Side-chain changes in an antibody Fv designed against acylphosphatase

The target is acylphosphatase from Apilactobacillus: MSNKSINVIVKGIVQGVGYRVTVKRIANELNIVGTVQNLKNGNVKIVAAGNSNKIEKFITLIKNNPTPFSKVDDISIESNYQNNNKYSDFKIII

The starting Fv, with its heavy and light chains each numbered sequentially: VH: QITLKESGPTLVKPTQTLTLTCTFSGFSLSDSGVIVSWIRQPPGKALEWLASINVRDKKAYNPSLKSRLTVTKDTSKNQVVLTMTNMDPVDTATYYCARIEGDALAYWGQGTLVTVSS VL: DIQMTQSPSSLSTSVGDRVTITCRASQDIEIILAWYQQKPGKAPKLLIYDAILLQSGVASRFSGSGSGTDFTFTISSLQPEDVATYFCQQNVKAPLTFGQGTKLEIK

The two are predicted to dock like this:
């Protein structure tokens, strides 16, 4: 299977800057399913599943300051096979 | 603890340039995710966003007003400055500075009424 | 630009009544919607962000719901101190835009 599933923690100036909406738009364009949410500590958590090549492109786009006000200082990525088949779309969650 | 306060002239003549300063405490522009915004409210009317700025000097302006607006900052003084050129009586409003947090304007200054009149 | 349309423009009701105010966005704004309370001569006060989350220190009688384009703000049991103008705001896309407000009064 060429599909990949990841959990991502994004640190930086990533809340209040249109980052979650932009992450969702990028995910939809790449046929990636999962979630994005703001964490209380100022970070953003992303769960993403899709084609491995699309996931690699997704990671590149979300870390390269995809909005005018965003600044990604650090990104932590873990594979998470438990997310396979868990999602049918990409949602912003609380 | 978090406070913002607007200062500047309260009376401006038509065609003059308005300069307002937002002085804040309890946070720094260098803190994570901080954006300071300017919003105005004409008497009895809806709020209108004017401009936003962050620590990296990224700026956004209301497109309908952008030729008249400049926003700048002095991070060490905890200040953000709005300049609006060619003032007109329709620009009479209460001007607020506010801090965006988590995609909402969580902290507001008290506002300052600026009257534009001959 | 994303237009925010509130309904009703004014509302008069009794203490203890349930109050419902709606906000419609002209484009999909996901859940990036805030509700504010503004009393005369005062700055707005944030009540609800991300459509449903209560700001710290806000009474639990206030709530929000909705996503996409249609949003609802509710006061479960109106109190005398809730007399104010209420408005919604989107922060998805510049220019940031506000609803024109709903003036709430007690009969």
């Amino acid at each position: 299977m060429s599909n990949k599933s990841i959990n991502v923690i994004v640190k930086g100036i990533v809340q209040g800057v249109g980052y979650r909406v932009t992450v969702k738009r990028i995910a939809n364009e790449l046929n990636i399913v999962g979630t994005v949410q703001n964490l209380k500590n100022g970070n953003v958590k992303i769960v993403a599943a899709g084609n491995s090549n699309k996931i690699e492109k997704f990671i590149t786009l979300i870390k390269n300051n995809p909005t005018p006000f965003s600044k990604v200082d650090d990104i932590s990525i873990e594979s998470n096979y438990q997310n396979n088949n868990k999602y049918s779309d990409f949602k912003i969650i609380i | 603890q978090i406070t913002l306060k607007e200062s500047g002239p309260t009376l401006v003549k038509p065609t003059q340039t308005l300069t307002l300063t937002c002085t804040f405490s309890g946070f720094s522009l260098s803190d994570s995710g901080v954006i300071v915004s300017w919003i105005r409210q004409p008497p009895g009317k809806a709020l209108e966003w004017l401009a936003s700025i962050n620590v990296r000097d990224k700026k956004a302006y209301n497109p309908s007003l952008k030729s008249r607006l400049t926003v700048t900052k002095d991070t060490s003084k905890n200040q953000v400055v709005l300049t609006m050129t060619n003032m007109d009586p329709v620009d009479t409003a209460t001007y607020y500075c506010a801090r965006i947090e988590g995609d909402a304007l969580a902290y507001w200054g008290q506002g300052t009424l600026v009257t534009v009149s001959s | 630009d994303i237009q925010m349309t509130q309904s009703p423009s004014s509302l008069s009701t009794s203490v203890g009544d349930r109050v419902t105010i709606t906000c419609r966005a002209s484009q999909d704004i996901e859940i990036i919607l805030a509700w504010y309370q503004q009393k005369p001569g005062k700055a707005p006060k944030l009540l609800i962000y991300d459509a449903i989350l209560l700001q710290s220190g806000v009474a639990s009688r206030f709530s929000g719901s909705g996503s996409g384009t249609d949003f609802t703000f509710t006061i479960s049991s109106l109190q005398p101190e809730d007399v104010a103008t209420y408005f919604c705001q989107q922060n998805v896309k510049a220019p940031l835009t506000f609803g024109q407000g709903t003036k709430l009064e007690i009969k």

All structures here are predicted, and every effect on binding is a computed judgment of the modelled interface, with nothing measured.

What happens with alanine in place of heavy Gly102 and isoleucine in place of heavy Asp103? In CDR-H3, the glycine grazes target Gly16 and the aspartate forms a salt bridge with target Arg20.

Result: The pair is disfavored by the calculation, and no reliable pose emerges. Isoleucine cannot pair with arginine's charge, a plausible cost, though the alanine may also contribute.

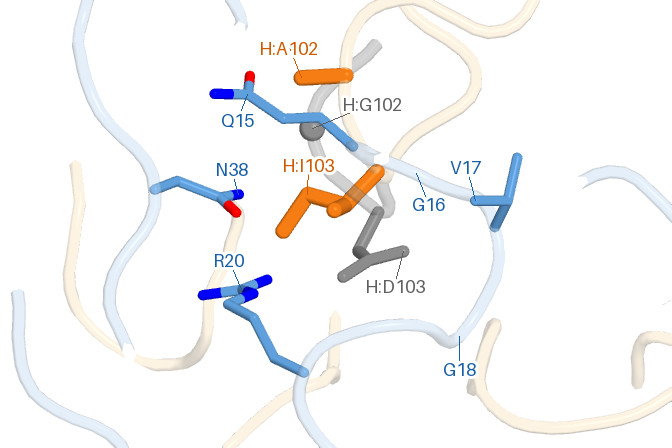
Heavy Ala102 and Ile103 near target Gly16, Arg20 and Asn38, with old side chains gray, new ones orange and target residues blue. In every panel, a dashed line is a polar contact in that particular model; the text counts only contacts that most of the models share.

What about arginine in place of heavy Ile53, with aspartate in place of heavy Gly102? The CDR-H2 isoleucine has no consistent target contact, while the glycine lies just against target Gly16.

Result: The calculation strongly disfavors this step and cannot place the Fv with confidence. Either new charge might disturb its loop, but the contacts do not settle the cause.

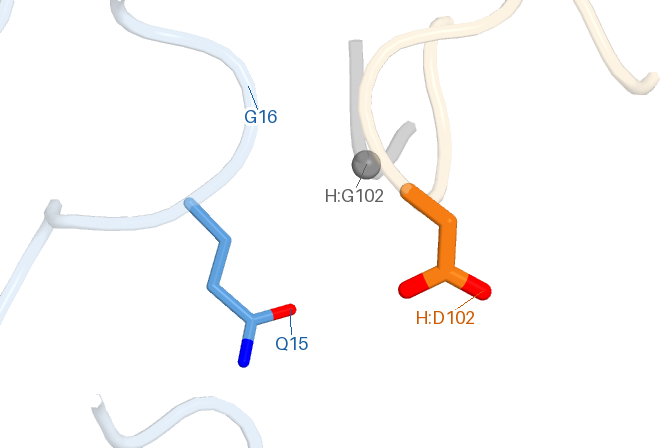
Aspartate in place of heavy Gly102, beside target Gln15 and Gly16.

How does tyrosine fare in place of light Asp50? This CDR-L2 aspartate makes a second salt bridge to target Arg20.

Result: It is heavily disfavored, leaving the pose uncertain. This single mutation suggests that the target arginine needs a compact, negative partner here, and tyrosine is bulky and neutral.

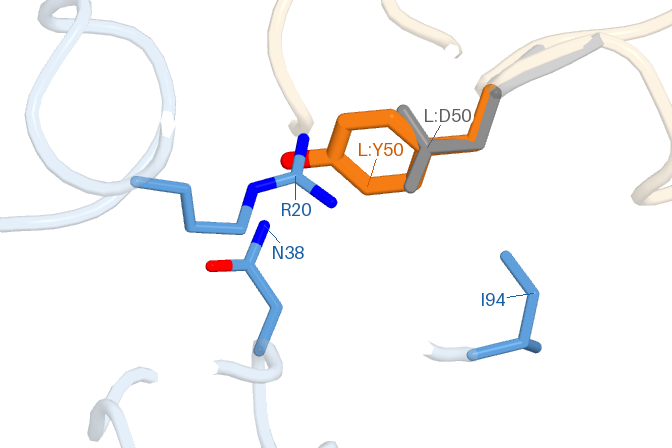
Tyrosine in place of light Asp50, laid onto the earlier pose with target Arg20, Asn38 and Ile94.

What follows from leucine in place of heavy Asn54 and isoleucine in place of heavy Gly102? The CDR-H2 asparagine rests against target Phe69, and the glycine skims target Gly16.

Result: The combination is disfavored by a wide margin, with no dependable pose. A branched side chain may crowd CDR-H3, although the leucine's effect cannot be separated out.

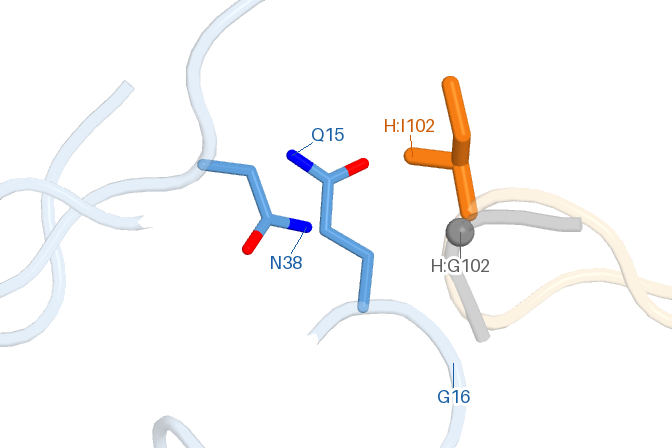
Isoleucine in place of heavy Gly102, near target Gln15, Gly16 and Asn38.

And isoleucine in place of both heavy Arg56 and light Glu30? The CDR-H2 arginine pairs with target Asp73 while lying against the like-charged target Lys71. The CDR-L1 glutamate bridges to target Lys24 and touches target Ile92.

Result: This step is strongly disfavored and yields no trustworthy complex. Giving up two salt bridges probably outweighs any relief from charge repulsion.

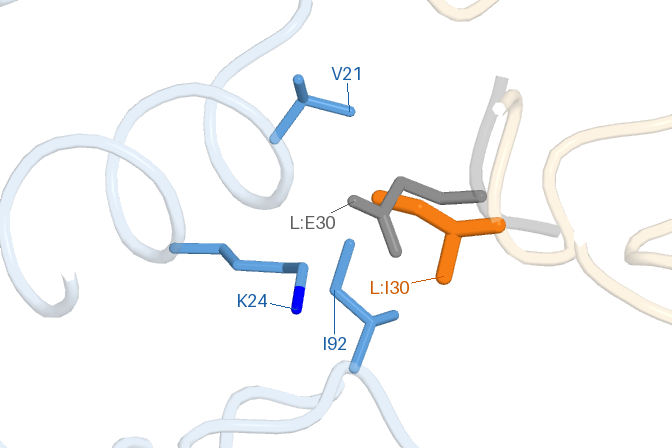
Isoleucine in place of light Glu30, with target Val21, Lys24 and Ile92.

What does phenylalanine do in place of heavy Asn54? The small, polar asparagine contacts the ring of target Phe69.

Result: The mutation is strongly favored by the calculation, and this variant replaces the starting design as the current lead. The new ring touches both Val17 and Phe69 of the target, likely covering this hydrophobic patch more fully. Nearby, heavy Val55 meets target Ile13 and heavy Arg56 hydrogen bonds to the backbone of target Ser70, while heavy Ile35 leaves target Phe69.

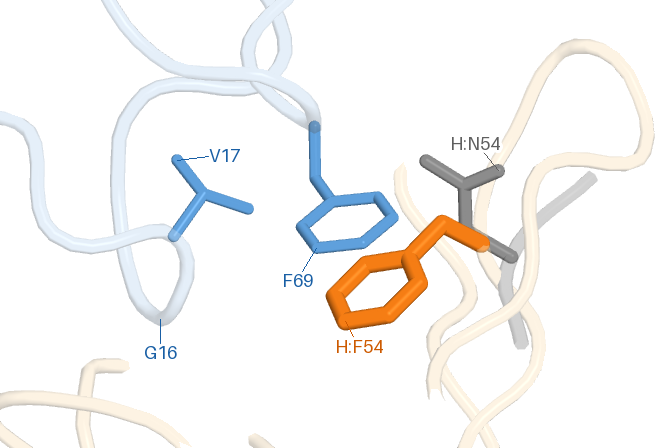
Phenylalanine in place of heavy Asn54, with target Gly16, Val17 and Phe69.

What comes of tryptophan in place of heavy Arg56 and aspartate in place of light Glu30? In the current lead, the arginine contacts the target's Lys71 and Ser70 backbone, and the glutamate meets its Lys24 and Ile92.

Result: The calculation favors the pair, and both mutations carry forward. Tryptophan lies against target Ile13 and Lys71, and heavy Phe54 also reaches that isoleucine. Aspartate keeps the glutamate's salt bridge and its contact with target Ile92, though light Ile32 loses touch with target Arg20. Added packing and less repulsion may help, but neither mutation is tested alone.

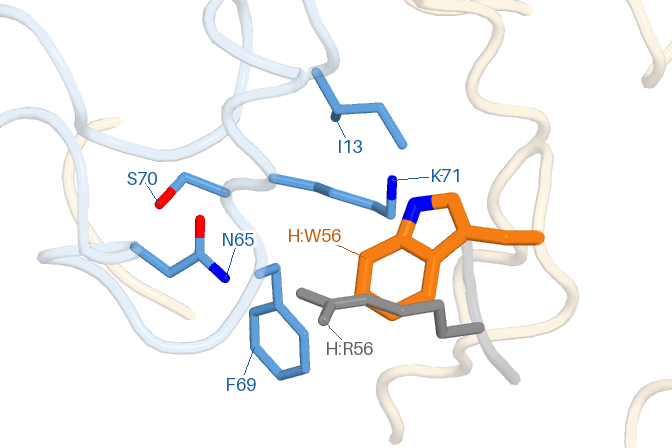
Tryptophan in place of heavy Arg56, near target Ile13, Ser70 and Lys71.

What is the effect of glycine in place of heavy Asp103? The aspartate now engages three target residues, with a salt bridge to Arg20 and hydrogen bonds to Asn38 and the Gly16 backbone.

Result: Glycine is sharply disfavored. It only brushes target Gly16, which also loses its contacts with heavy Ile35 and Gly102. The aspartate appears to anchor a polar network and steady its neighbors.

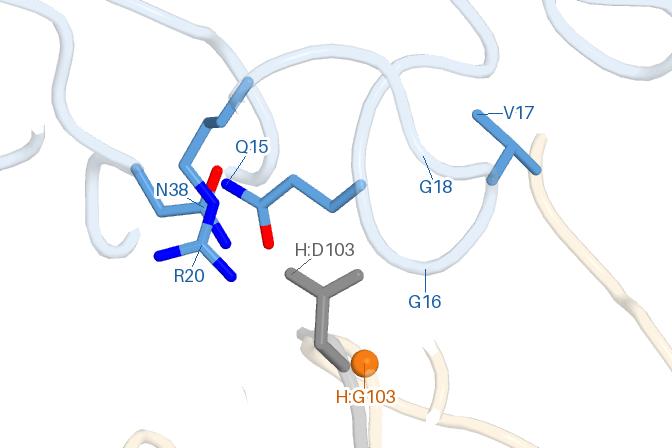
Glycine in place of heavy Asp103, with target Gly16, Arg20 and Asn38.

How about glutamate in place of light Asp30 and valine in place of light Ile31? Both CDR-L1 residues touch target Ile92, and the aspartate pairs with target Lys24.

Result: Against the current lead, this step is strongly disfavored. Glutamate keeps the salt bridge and adds target Val21, but valine scarcely reaches target Ile92 and Ile94. Thinner hydrophobic packing is one possible cause, and the return to the longer acid is another.

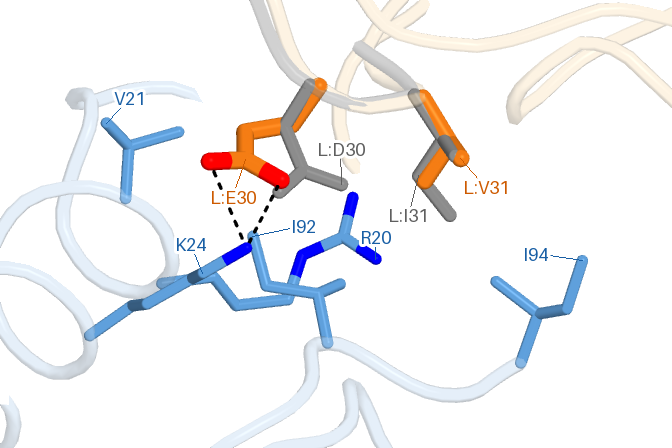
Light Glu30 and Val31 in place of Asp30 and Ile31, near target Val21, Lys24, Ile92 and Ile94.

What if phenylalanine stands in place of both heavy Ala60 and light Leu53? The CDR-H2 alanine sits against target Phe69, and the CDR-L2 leucine against target Ile94.

Result: The calculation heavily disfavors the variant and finds no convincing pose. One or both sites may lack room for a ring.

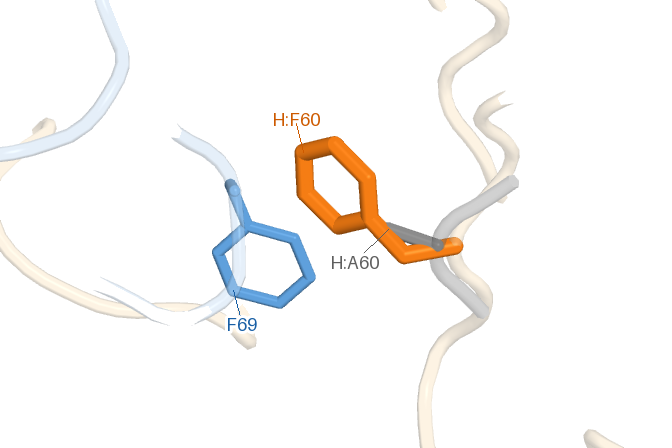
Phenylalanine in place of heavy Ala60, beside target Phe69.

How does threonine do in place of heavy Gly102? In the current lead, this glycine shares a backbone-to-backbone hydrogen bond with target Gly16.

Result: Threonine is disfavored by a large margin. The hydrogen bond disappears, leaving a faint contact with target Gln15. Glycine probably permits a close approach or backbone shape that other residues hinder, consistent with the earlier steps involving alanine, aspartate and isoleucine here.

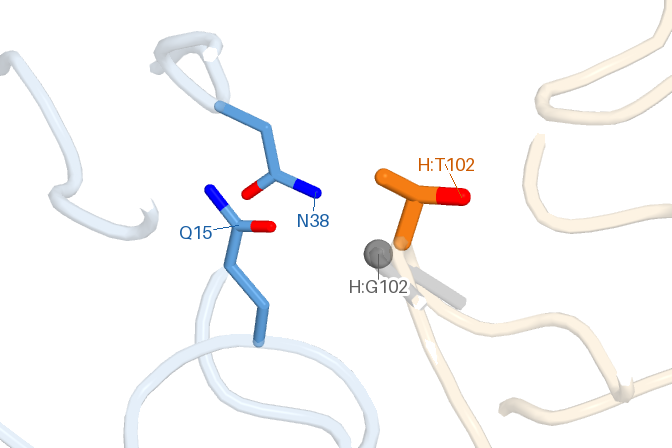
Threonine in place of heavy Gly102, with target Gln15 and Asn38.

What happens with glutamine in place of heavy Ile35 and phenylalanine in place of heavy Lys58? The CDR-H1 isoleucine touches target Gly16. The CDR-H2 lysine lies along target Phe69 and hydrogen bonds to the backbone of target Pro68.

Result: Together they are strongly disfavored. Glutamine only skims target Gln15 through Val17, and phenylalanine retains the Phe69 contact without the hydrogen bond. Either loss could matter, despite a new contact between light Asn91 and target Gly16.

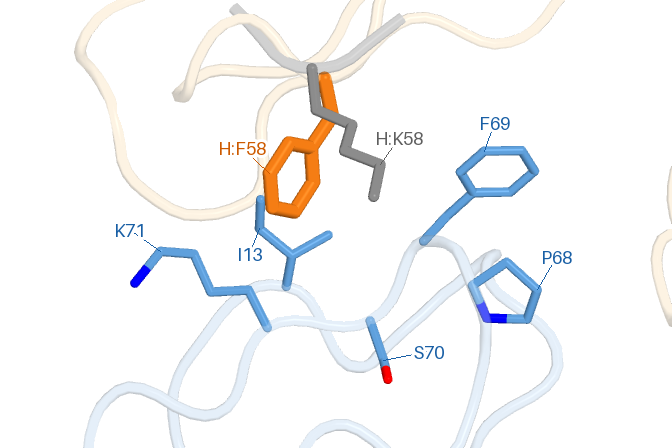
Phenylalanine in place of heavy Lys58, near target Pro68 and Phe69.

What about threonine in place of light Ile31? The isoleucine nestles against target Ile92.

Result: This single mutation is heavily disfavored by the calculation. Threonine is also branched, but smaller and more polar, and it hardly reaches target Ile92. As the valine variant hinted, the position seems to need isoleucine's full hydrophobic reach.

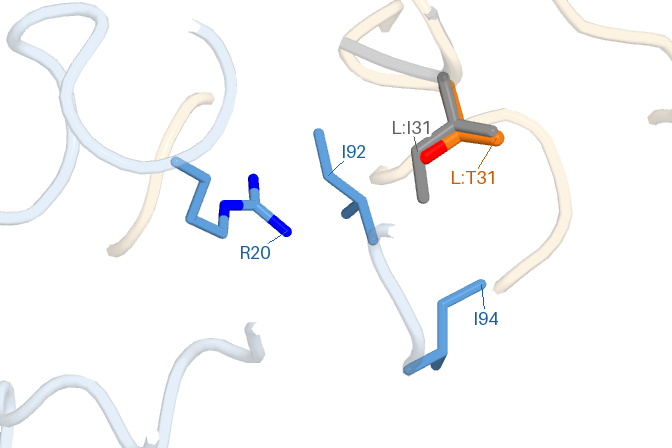
Threonine in place of light Ile31, with target Arg20, Ile92 and Ile94.

What changes with glutamine in place of heavy Asp103? The aspartate links target Gly16, Arg20 and Asn38.

Result: The calculation strongly disfavors glutamine. It rests against target Arg20, but the salt bridge and both hydrogen bonds are gone. Polarity alone appears insufficient, so aspartate's charge, and perhaps its shorter length, likely matter.

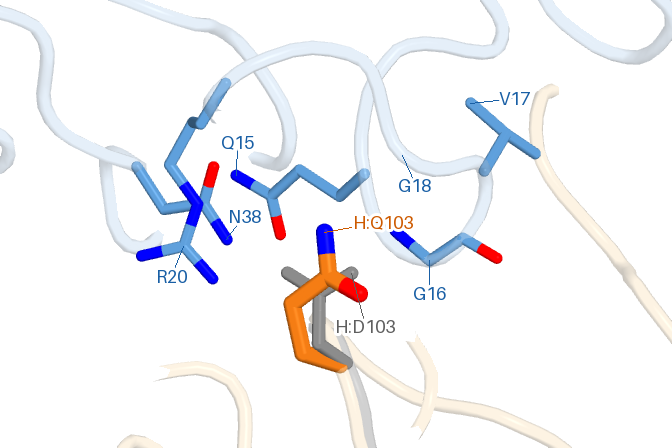
Glutamine in place of heavy Asp103, with target Gly16, Arg20 and Asn38.

How does tyrosine fare in place of light Leu53? The leucine contacts Ile94, the target's last residue.

Result: Tyrosine is disfavored. It keeps that contact, and light Asp50 gains one there, but light Ile52 loses its own. Farther off, heavy Trp56 parts from target Ile13 and Lys71, suggesting that the larger ring shifts how the Fv sits.

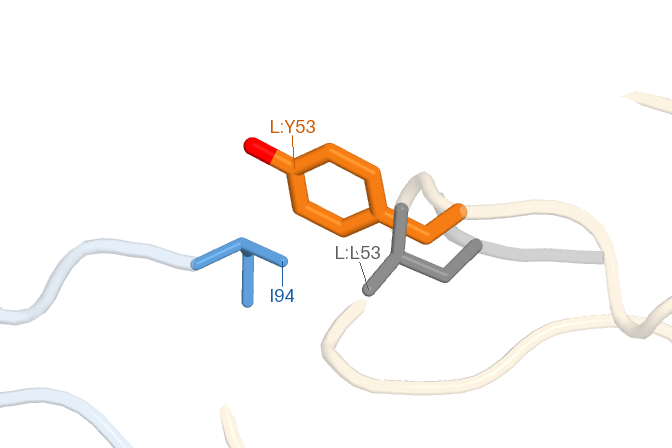
Tyrosine in place of light Leu53, beside target Ile94.

What follows from isoleucine in place of heavy Ser32 and tyrosine in place of heavy Trp56? The CDR-H1 serine grazes target Gly12, while the tryptophan spans target Ile13 and Lys71.

Result: The calculation rates this step about even, so the current lead stays. Isoleucine settles against target Gly12, and tyrosine touches target Lys71 and hydrogen bonds to target Asp73. These gains may simply offset the lost contact with target Ile13.

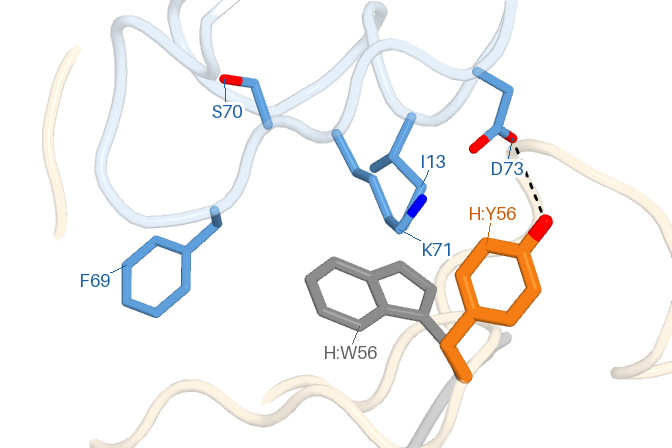
Tyrosine in place of heavy Trp56, near target Ile13, Lys71 and Asp73.

And serine in place of heavy Val55, with aspartate in place of heavy Trp56? Both CDR-H2 residues contact target Ile13, and the tryptophan also meets target Lys71.

Result: The pair is favored by the calculation and joins the current lead. Serine only brushes target Ile13, while aspartate keeps both of tryptophan's partners. Light Ile32 gains contact with target Val21, and heavy Lys58 loses its hydrogen bond to target Pro68. A negative charge may suit the nearby target lysine, but no salt bridge appears, so the contacts do not fully explain the gain.

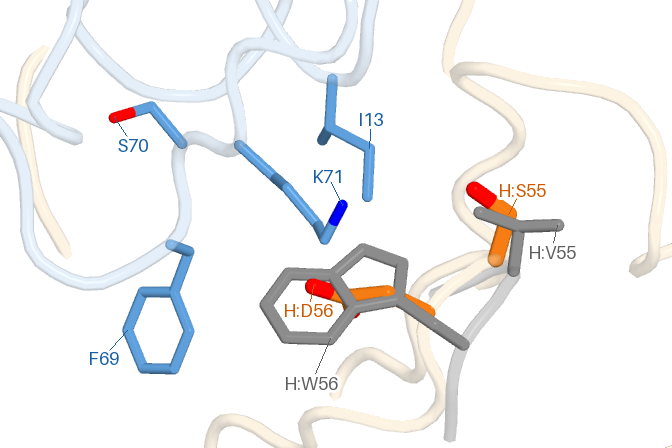
Heavy Ser55 and Asp56 in place of Val55 and Trp56, near target Ile13 and Lys71.

What comes of alanine in place of heavy Phe54 and tryptophan in place of heavy Lys58? The phenylalanine covers target Ile13, Val17 and Phe69, and the lysine touches the last of these.

Result: This step is strongly disfavored. Alanine retains only target Ile13. Tryptophan reaches all three residues plus target Lys71 and hydrogen bonds to the target backbone. Heavy Asp56 trades its packing for a salt bridge with target Lys71, but comes near the like-charged target Asp73. That repulsion may hurt, or a ring supplied from another position may fit the patch less well.

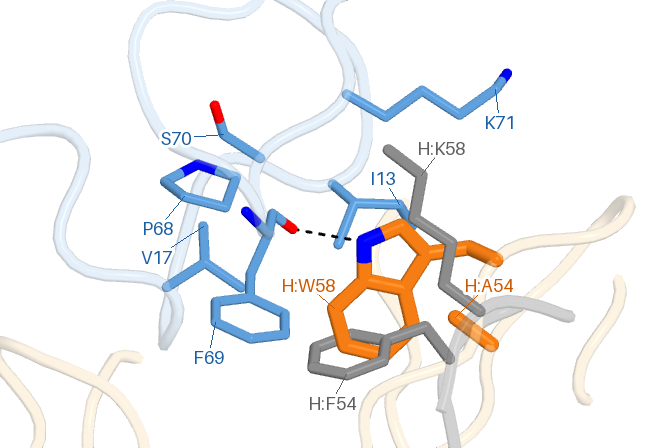
Heavy Ala54 and Trp58 in place of Phe54 and Lys58, with target Ile13, Val17, Phe69 and Lys71.

The best design overall, strongly favored over the start by the calculation, carries heavy Phe54, Ser55 and Asp56 and light Asp30: VH: QITLKESGPTLVKPTQTLTLTCTFSGFSLSDSGVIVSWIRQPPGKALEWLASIFSDDKKAYNPSLKSRLTVTKDTSKNQVVLTMTNMDPVDTATYYCARIEGDALAYWGQGTLVTVSS VL: DIQMTQSPSSLSTSVGDRVTITCRASQDIDIILAWYQQKPGKAPKLLIYDAILLQSGVASRFSGSGSGTDFTFTISSLQPEDVATYFCQQNVKAPLTFGQGTKLEIK

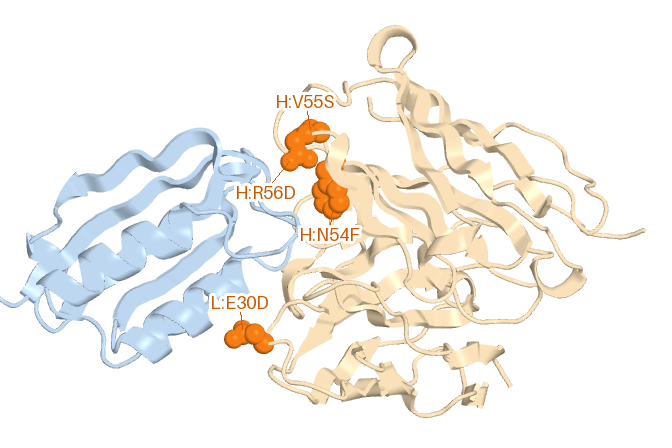
The whole final complex, with the target pale blue, the Fv pale orange and side chains that differ from the start as orange spheres.

Against this target, the predictions favor an aromatic ring at heavy 54, covering target Ile13, Val17 and Phe69. They also favor aspartates at heavy 103 and light 50 to pair with target Arg20, glycine at heavy 102 to meet the backbone of target Gly16, and aliphatic side chains, light Ile31 and Leu53, against target Ile92 and Ile94. Each of these preferences has support from a single mutation.

Paired mutations give less certain support for a short acid at light 30 facing target Lys24, for serine and aspartate at heavy 55 and 56, and for keeping heavy Ile35, Lys58 and Ala60. The predictions argue against neutralizing either acid beside target Arg20, adding a side chain at heavy 102, shortening light 31, or putting an aromatic ring at light 53.